Designing an antibody Fv against PqqD

The target is coenzyme PQQ synthesis protein D (PqqD) from Janibacter.

Target sequence: MTPQTHWTVPRGVGWTEAADDQGRSIIYVAPLPDGPVSVLPDQSAVIWLAAVEGGGDVVDMVADVLGHHTDYVRADVEAFVAELVQRGLLRRE

Starting Fv, numbered sequentially along each chain: VH: QVQLVQSGAEVKKPGSSVKVSCKASGGTINNYGLSWVRQAPGQGLEYLGWIWPLFRMTKYNEKFKGRVTITADKSTSTAYMELSSLRSEDTAVYYCARFGESLKSGGDNSYWGQGTMVTVSS VL: DVVMTQSPLSLPVTLGQPASISCRSSQSDDDSDRKTYLYWFQQRPGQSPRRLIYKTSNRQSGVPDRFSGSGSGTDFTLKISRVEAEDVGVYYCMQNYGEEYTFGQGTKLEIK

Predicted structure:
């Protein structure tokens, strides 16, 4: 069995959590000092928080909080995490 | 091992509000959904709602959505349930619990607080 | 709205004999993208509830193997193969339908 994947924020990348006008999380993340800011609202914020602070399998946590079958969300979650890695905002441990 | 420890019993007058706390001992509640359930004397279990503190997400039983507010403090691993406009039929033991999730972990991820008796009488 | 119906509501049983509790959901999981799980809880007199069974048939750690769950679709059953004195209490089924939770009415198990 493959060990559980862990995700970290690379050195030189900063992020912060804010709330929108309805109290939902929004993530702002950027390469420091001058990189472009990515704004992660809604389900994107959920995926980010599950990856960097969740302490478990990202797909499982996202499925659980949204109330969906794991297979229903897997492809989208994995694609988004891969995009964040490609952009240098997350790193696989 | 994680324990959910709830605040003490309360006696309230009709029309007032009650706020019950639920604190994790020996761990955190931030990474899990935490549910609130009540049980009137001699009656069955009735679901109120849940919060998942990590995500700042809540969900309410529509029966109570106008009167129940569920919040959490990530830094103290404490959740709160506030029920407003109290009536005598709100007299019950109120539980916080971790249950109903398809969660990772070694099987012992279901636990209930000790319950908080709330008595509403004139 | 999901409605969970348990039967019987009162279940007197002779020590050592089997017991069976039925739970029916008004919500089928067959064509839903929302995850649906069926759980069984036990509440002994004067205690908080505890989970016995998760996902229809999986026994919680520490639960004796005389307890078993089964079912599919809308019909689910909790069985106790040989009732013991410590099994006295109220048993609840609960459906989690896409993180919306509904309890059955409860079944009071007594020793006759």
């Amino acid at each position: 069995m493959t060990p559980q994947t862990h995700w970290t924020v690379p050195r030189g990348v900063g992020w912060t959590e804010a709330a929108d006008d309805q109290g939902r999380s929004i993530i702002y993340v950027a390469p420091l000092p001058d990189g472009p800011v990515s704004v992660l609202p809604d389900q994107s914020a959920v995926i980010w928080l599950a990856a960097v602070e969740g302490g478990g399998d990202v797909v499982d946590m996202v499925a659980d909080v949204l109330g969906h079958h794991t297979d229903y969300v897997r492809a989208d979650v994995e694609a988004f995490v891969a995009e964040l890695v490609q952009r240098g905002l997350l790193r696989r441990e | 091992q994680v324990q959910l420890v709830q605040s003490g019993a309360e006696v309230k007058k009709p029309g007032s509000s009650v706020k019950v706390s639920c604190k994790a001992s020996g761990g955190t509640i931030n990474n899990y959904g935490l549910s609130w359930v009540r049980q009137a004397p001699g009656q069955g279990l009735e679901y109120l709602g849940w919060i998942w503190p990590l995500f700042r997400m809540t969900k309410y039983n529509e029966k109570f959505k106008g009167r129940v507010t569920i919040t959490a403090d990530k830094s103290t691993s404490t959740a709160y349930m506030e029920l407003s406009s109290l009536r005598s039929e709100d007299t019950a033991v109120y539980y916080c619990a971790r249950f109903g999730e398809s969660l990772k972990s070694g099987g012992d991820n279901s636990y209930w607080g000790q319950g908080t008796m709330v008595t509403v009488s004139s | 709205d999901v409605v969970m119906t348990q039967s019987p509501l009162s279940l007197p049983v002779t020590l050592g004999q089997p017991a069976s509790i039925s739970c029916r959901s008004s919500q089928s999981d067959d064509d839903s993208d929302r995850k649906t799980y069926l759980y069984w809880f036990q509440q002994r007199p004067g205690q908080s509830p505890r989970r016995l069974i998760y996902k229809t048939s999986n026994r919680q750690s520490g639960v004796p193997d005389r307890f078993s769950g089964s079912g599919s679709g809308t019909d689910f059953t909790l069985k106790i193969s040989r009732v013991e004195a410590e099994d006295v209490g109220v048993y609840y089924c609960m459906q989690n339908y896409g993180e919306e939770y509904t309890f059955g009415q409860g079944t009071k198990l007594e020793i006759k």

Every structure and every change in binding described here is a computed prediction, not a measurement.

What happens when VH R56M, VL R34G and VL K35Y are combined? VH R56 forms a salt bridge with target E17, and the VL R34 backbone hydrogen-bonds to target H69. VL K35 pairs with target D64 and lies along the G67–H69 loop, bonding to G67's backbone.

The round is computed to be unfavorable, so the starting design remains the running best. All three new residues only graze the target, and VL D33 leaves target Y72. The accumulated loss of polar contacts probably matters.

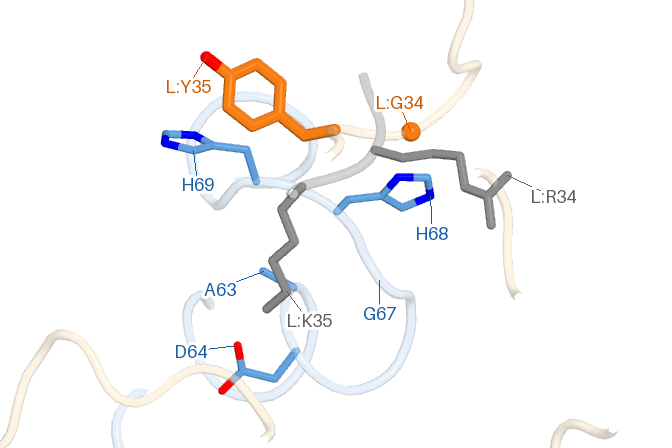
VL K35Y and R34G near target A63, D64 and G67–H69, with old side chains gray, new ones orange and target residues blue. Each close-up shows one of several predicted models, with close polar atoms joined by dashes; a bond that most other predictions lack is treated as absent in the text.

How does VL K35Y fare with VH N31L and VL D33P instead? Besides the lysine's contacts, this involves VH N31's hydrogen bond to the target G54 backbone and VL D33's packing against target Y72.

By the model, this variant is less likely to bind. It docks differently, with VL Y35 against target P31 and P36 and bonded to the R87 backbone. Neither leucine nor proline finds a steady partner, suggesting that too few of the original anchors survive.

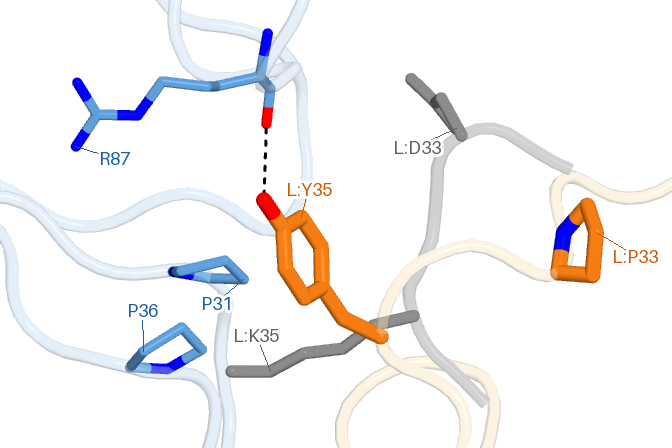
VL K35Y and D33P with target P31, P36 and R87, the old binder overlaid on the new pose.

What does VH L54H do alone, where leucine rests against target L49 and E53?

It is predicted to destabilize the complex greatly, and no reliable pose emerges. A polar ring may suit this spot less well than an aliphatic side chain.

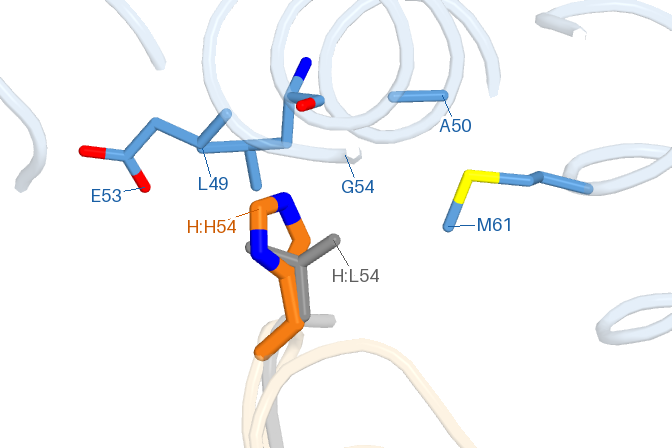
VH L54H overlaid on the earlier pose, near target L49, E53 and M61.

And VL D33Y, replacing the aspartate that touches target Y72?

This replacement is computed to be favorable and joins the running best. Tyrosine packs against target H68 and Y72, hydrogen-bonds to H68 and pairs backbones with H69. The VL D31 backbone also bonds to target H69. The larger ring probably covers the two target rings better and steadies the adjoining backbones.

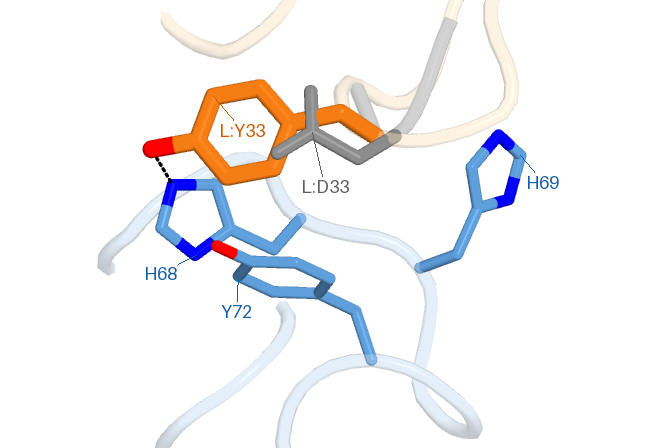
VL D33Y beside target H68, H69 and Y72.

VL S32 only brushes target H69. What follows from VL S32N?

Predicted binding is essentially unchanged, and serine stays. Asparagine makes the same glancing contact, which may explain the indifference, although the VH S102 backbone gains a bond to target D64.

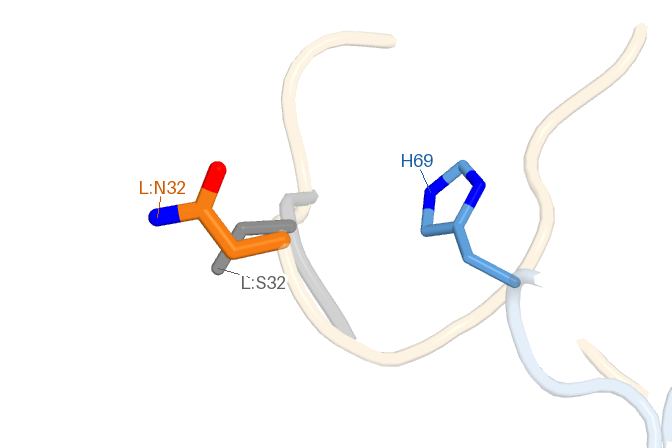
VL S32N beside target H69.

What about VH R56M, VL Y33D and VL R34G? The arginines engage target E17 and H69, respectively, while the tyrosine holds H68, H69 and Y72.

The model makes this combination far less likely to bind. The pose shifts, VH M56 merely skims target S25, and neither replaced VL residue keeps steady contact. Undoing the tyrosine's gain likely contributes.

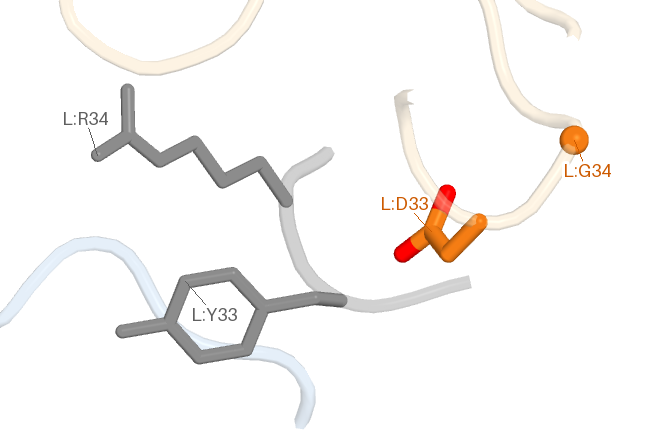
VL Y33D and R34G, the old binder overlaid on the new pose, with no target residue close enough to draw.

VL R34 bonds to target H69 through its backbone. What is the effect of VL R34L?

A large destabilization of the complex is predicted. Leucine keeps that bond, while VH W50 loses target V65 and VL D31 loses target H69. These contacts do not readily explain so large an effect.

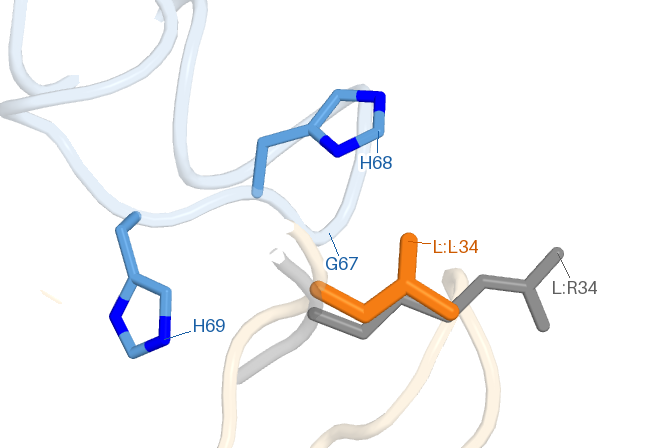
VL R34L near target G67, H68 and H69.

How do VH M57E, VH E101S and VL G98E fare together? The methionine sits against target V65, while the other two lightly touch target D64 and G67, respectively.

The set is computed to be unfavorable. VH E57 still meets target V65, VH S101 still grazes D64, and VL E98 has no lasting contact. Placing a charge against a hydrophobic valine is a plausible cost, though this round does not isolate it.

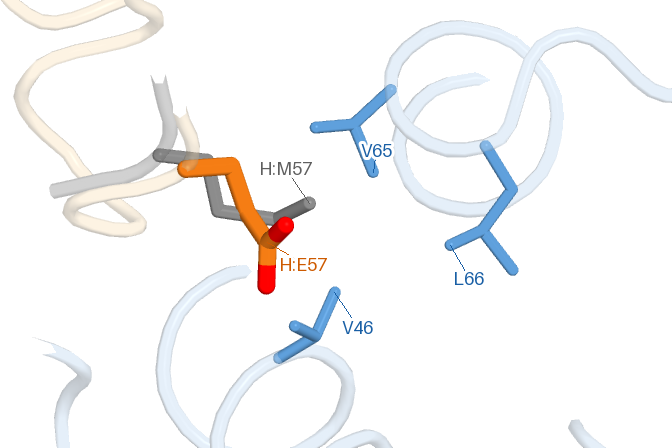
VH M57E near target V46, V65 and L66.

What if VH R56M and VL Y33D come with VL G98Q? Beforehand, the arginine pairs with target E17, the tyrosine engages H68, H69 and Y72, and the glycine skims G67.

The computed change is strongly unfavorable. In a shifted pose, VL D33 still reaches target H68 and Y72, but the E17 salt bridge disappears and VL Q98 has no steady partner. VH W50 and L54 lose target V65 and E53, respectively. Giving up both the salt bridge and the aromatic ring again seems costly.

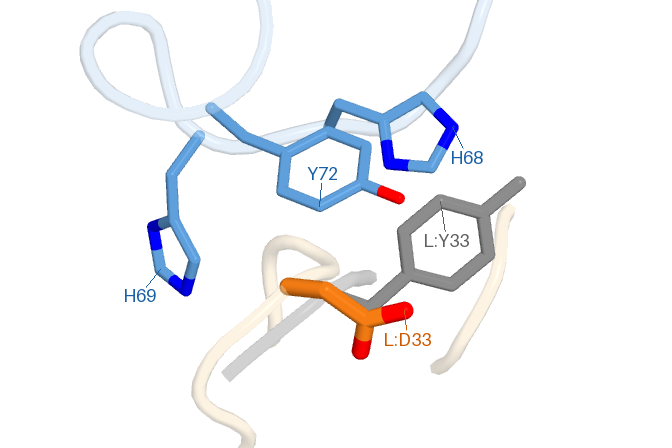
VL Y33D beside target H68, H69 and Y72.

What comes of VH F55W, VL D31N and VL K35F? The phenylalanine nestles among target V46, L49, A50, M61 and V65. VL D31 bonds to target H69, and VL K35 engages target D64 and the loop.

Binding becomes much less likely, by the model, with no dependable pose to inspect. Tryptophan may be too bulky for the hydrophobic pocket, but either VL replacement could contribute.

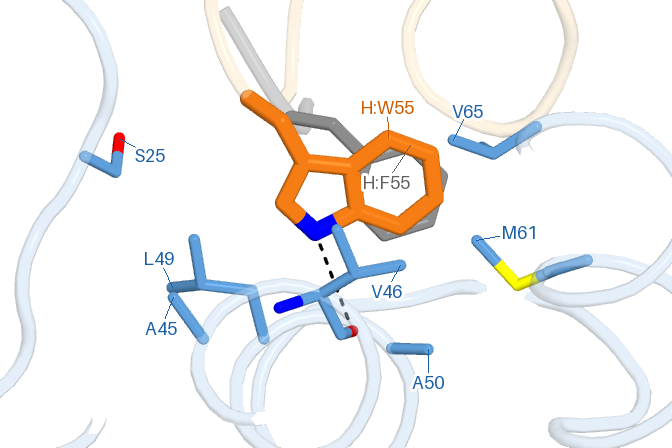
VH F55W among target V46, L49, A50, M61 and V65.

How about VH W52I, VH K104S and VL R34G? The tryptophan lies against target D64 and V65, the lysine hydrogen-bonds to target Q4, and the arginine's backbone bonds to H69.

Together they are predicted to destabilize the complex severely. The Fv cannot be placed with confidence, so there are no contacts to reveal which replacement is responsible.

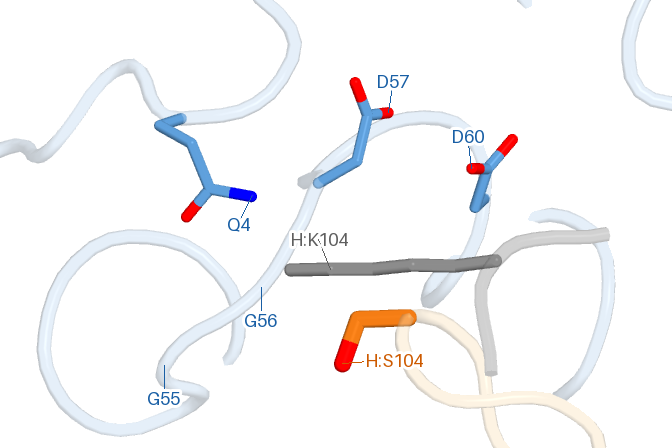
VH K104S near target Q4, D57 and D60.

What results from VL R34G, K35Y and E99N? The first two positions hold the target loop, with the lysine also reaching D64, while the glutamate grazes target V65 and G67.

The round is computed to be roughly neutral, leaving the running best unchanged. VL G34 brushes the loop, VL Y35 packs along it without a salt bridge, and VH K74 loses target E17. VL N99 hydrogen-bonds to the target D64 and V65 backbones, possibly offsetting those losses.

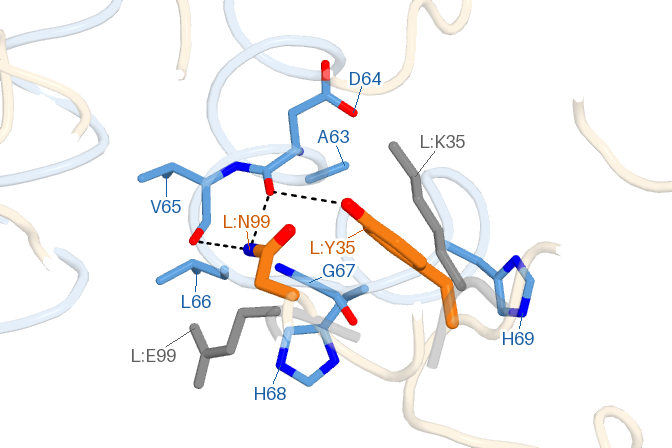
VL K35Y and E99N along target A63–H69.

How does VH L54Y affect the site where leucine meets target L49 and E53?

It is computed to be highly unfavorable, yielding no trustworthy pose. Histidine fared similarly, which suggests that polar aromatic rings fit poorly here.

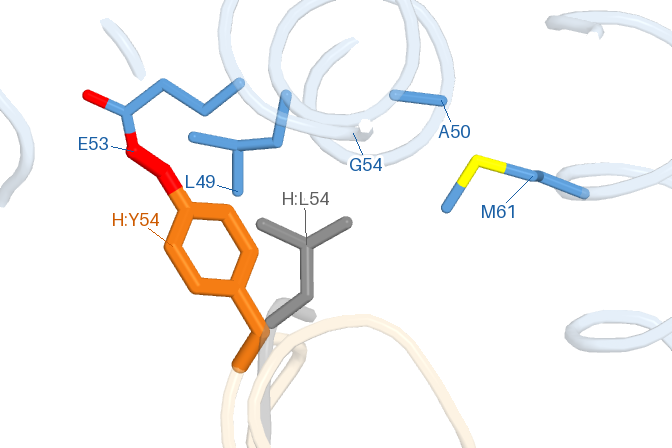
VH L54Y near target L49, E53 and M61.

What do VH N31K, VH K104S and VL K35T do together? The two VH residues hydrogen-bond to target G54 and Q4, respectively, and the VL lysine pairs with D64 while lining the loop.

They are predicted to stabilize the complex, and all three enter the running best. VH K31 rests on target G54. VH S104 packs against target D60 and M61 and hydrogen-bonds to D64, which the VH L103 backbone now also bonds. VL T35 gives up the salt bridge but keeps the loop contacts, adding a hydrogen bond to the target G67 backbone. Short hydroxyl side chains may allow a closer fit, though the credit cannot be divided.

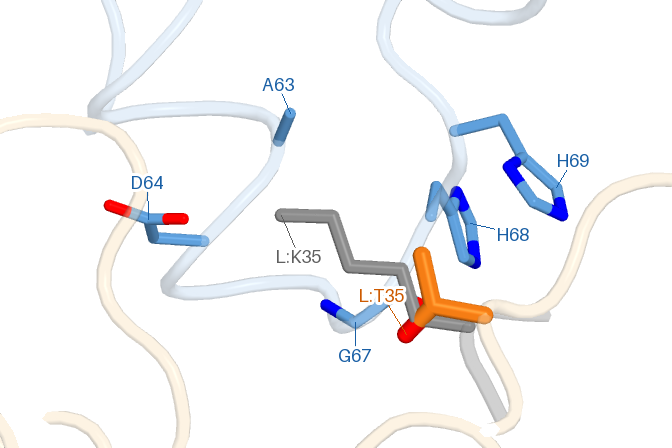
VL K35T near target A63, D64 and G67–H69.

What happens with VH W52Y, VH L103R and VL E99N? The tryptophan touches target D64 and V65, the leucine contacts D60 and D64, and the glutamate skims V65–G67.

This variant is more likely to bind, by the model, and becomes the running best. VH R103 forms a salt bridge with target D64 and hydrogen-bonds to the A63 and H68 backbones. VL N99 again bonds to the target D64 and V65 backbones, VH Y52 retains V65, and VH K31 gains a bond to the target E53 backbone. This polar network probably outweighs a few lost contacts, including VH L54's with target E53.

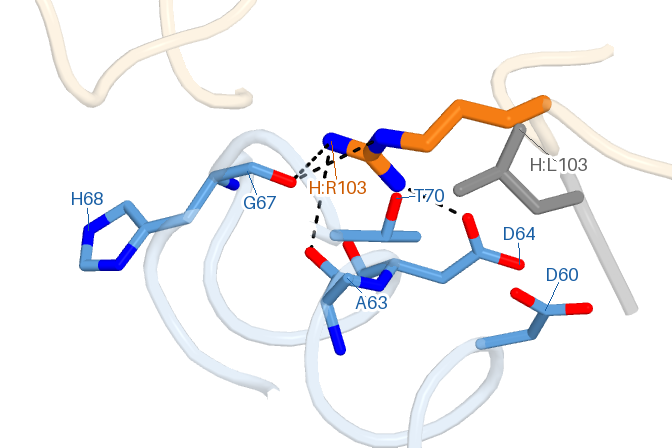
VH L103R near target A63, D64 and H68.

That design is the best overall, predicted to bind far better than the start. It carries VH N31K, W52Y, L103R and K104S with VL D33Y, K35T and E99N.

Final sequence: VH: QVQLVQSGAEVKKPGSSVKVSCKASGGTINKYGLSWVRQAPGQGLEYLGWIYPLFRMTKYNEKFKGRVTITADKSTSTAYMELSSLRSEDTAVYYCARFGESRSSGGDNSYWGQGTMVTVSS VL: DVVMTQSPLSLPVTLGQPASISCRSSQSDDDSYRTTYLYWFQQRPGQSPRRLIYKTSNRQSGVPDRFSGSGSGTDFTLKISRVEAEDVGVYYCMQNYGNEYTFGQGTKLEIK

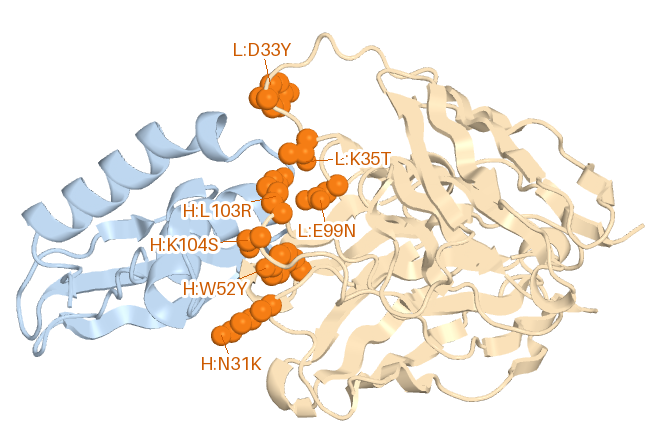
The final complex, with the target pale blue, the binder pale orange and side chains that differ from the start as orange spheres.

The predictions favor hydrophobic cover for the target's helices: phenylalanine at VH 55 in the pocket, with methionine at VH 57 and an aromatic at VH 52 against target V65. The clearest single gain is tyrosine at VL 33, against target H68 and Y72. Evidence from grouped replacements supports arginines at VH 56 and 103 facing target E17 and D64, serine at VH 104, and hydrogen bonds to the target backbone from VH K31, VL T35 and VL N99.

The predictions disfavor histidine or tyrosine in place of VH L54, and leucine in place of VL R34. Less certainly, since they appear only in combinations, they also argue against VH F55W, R56M and M57E.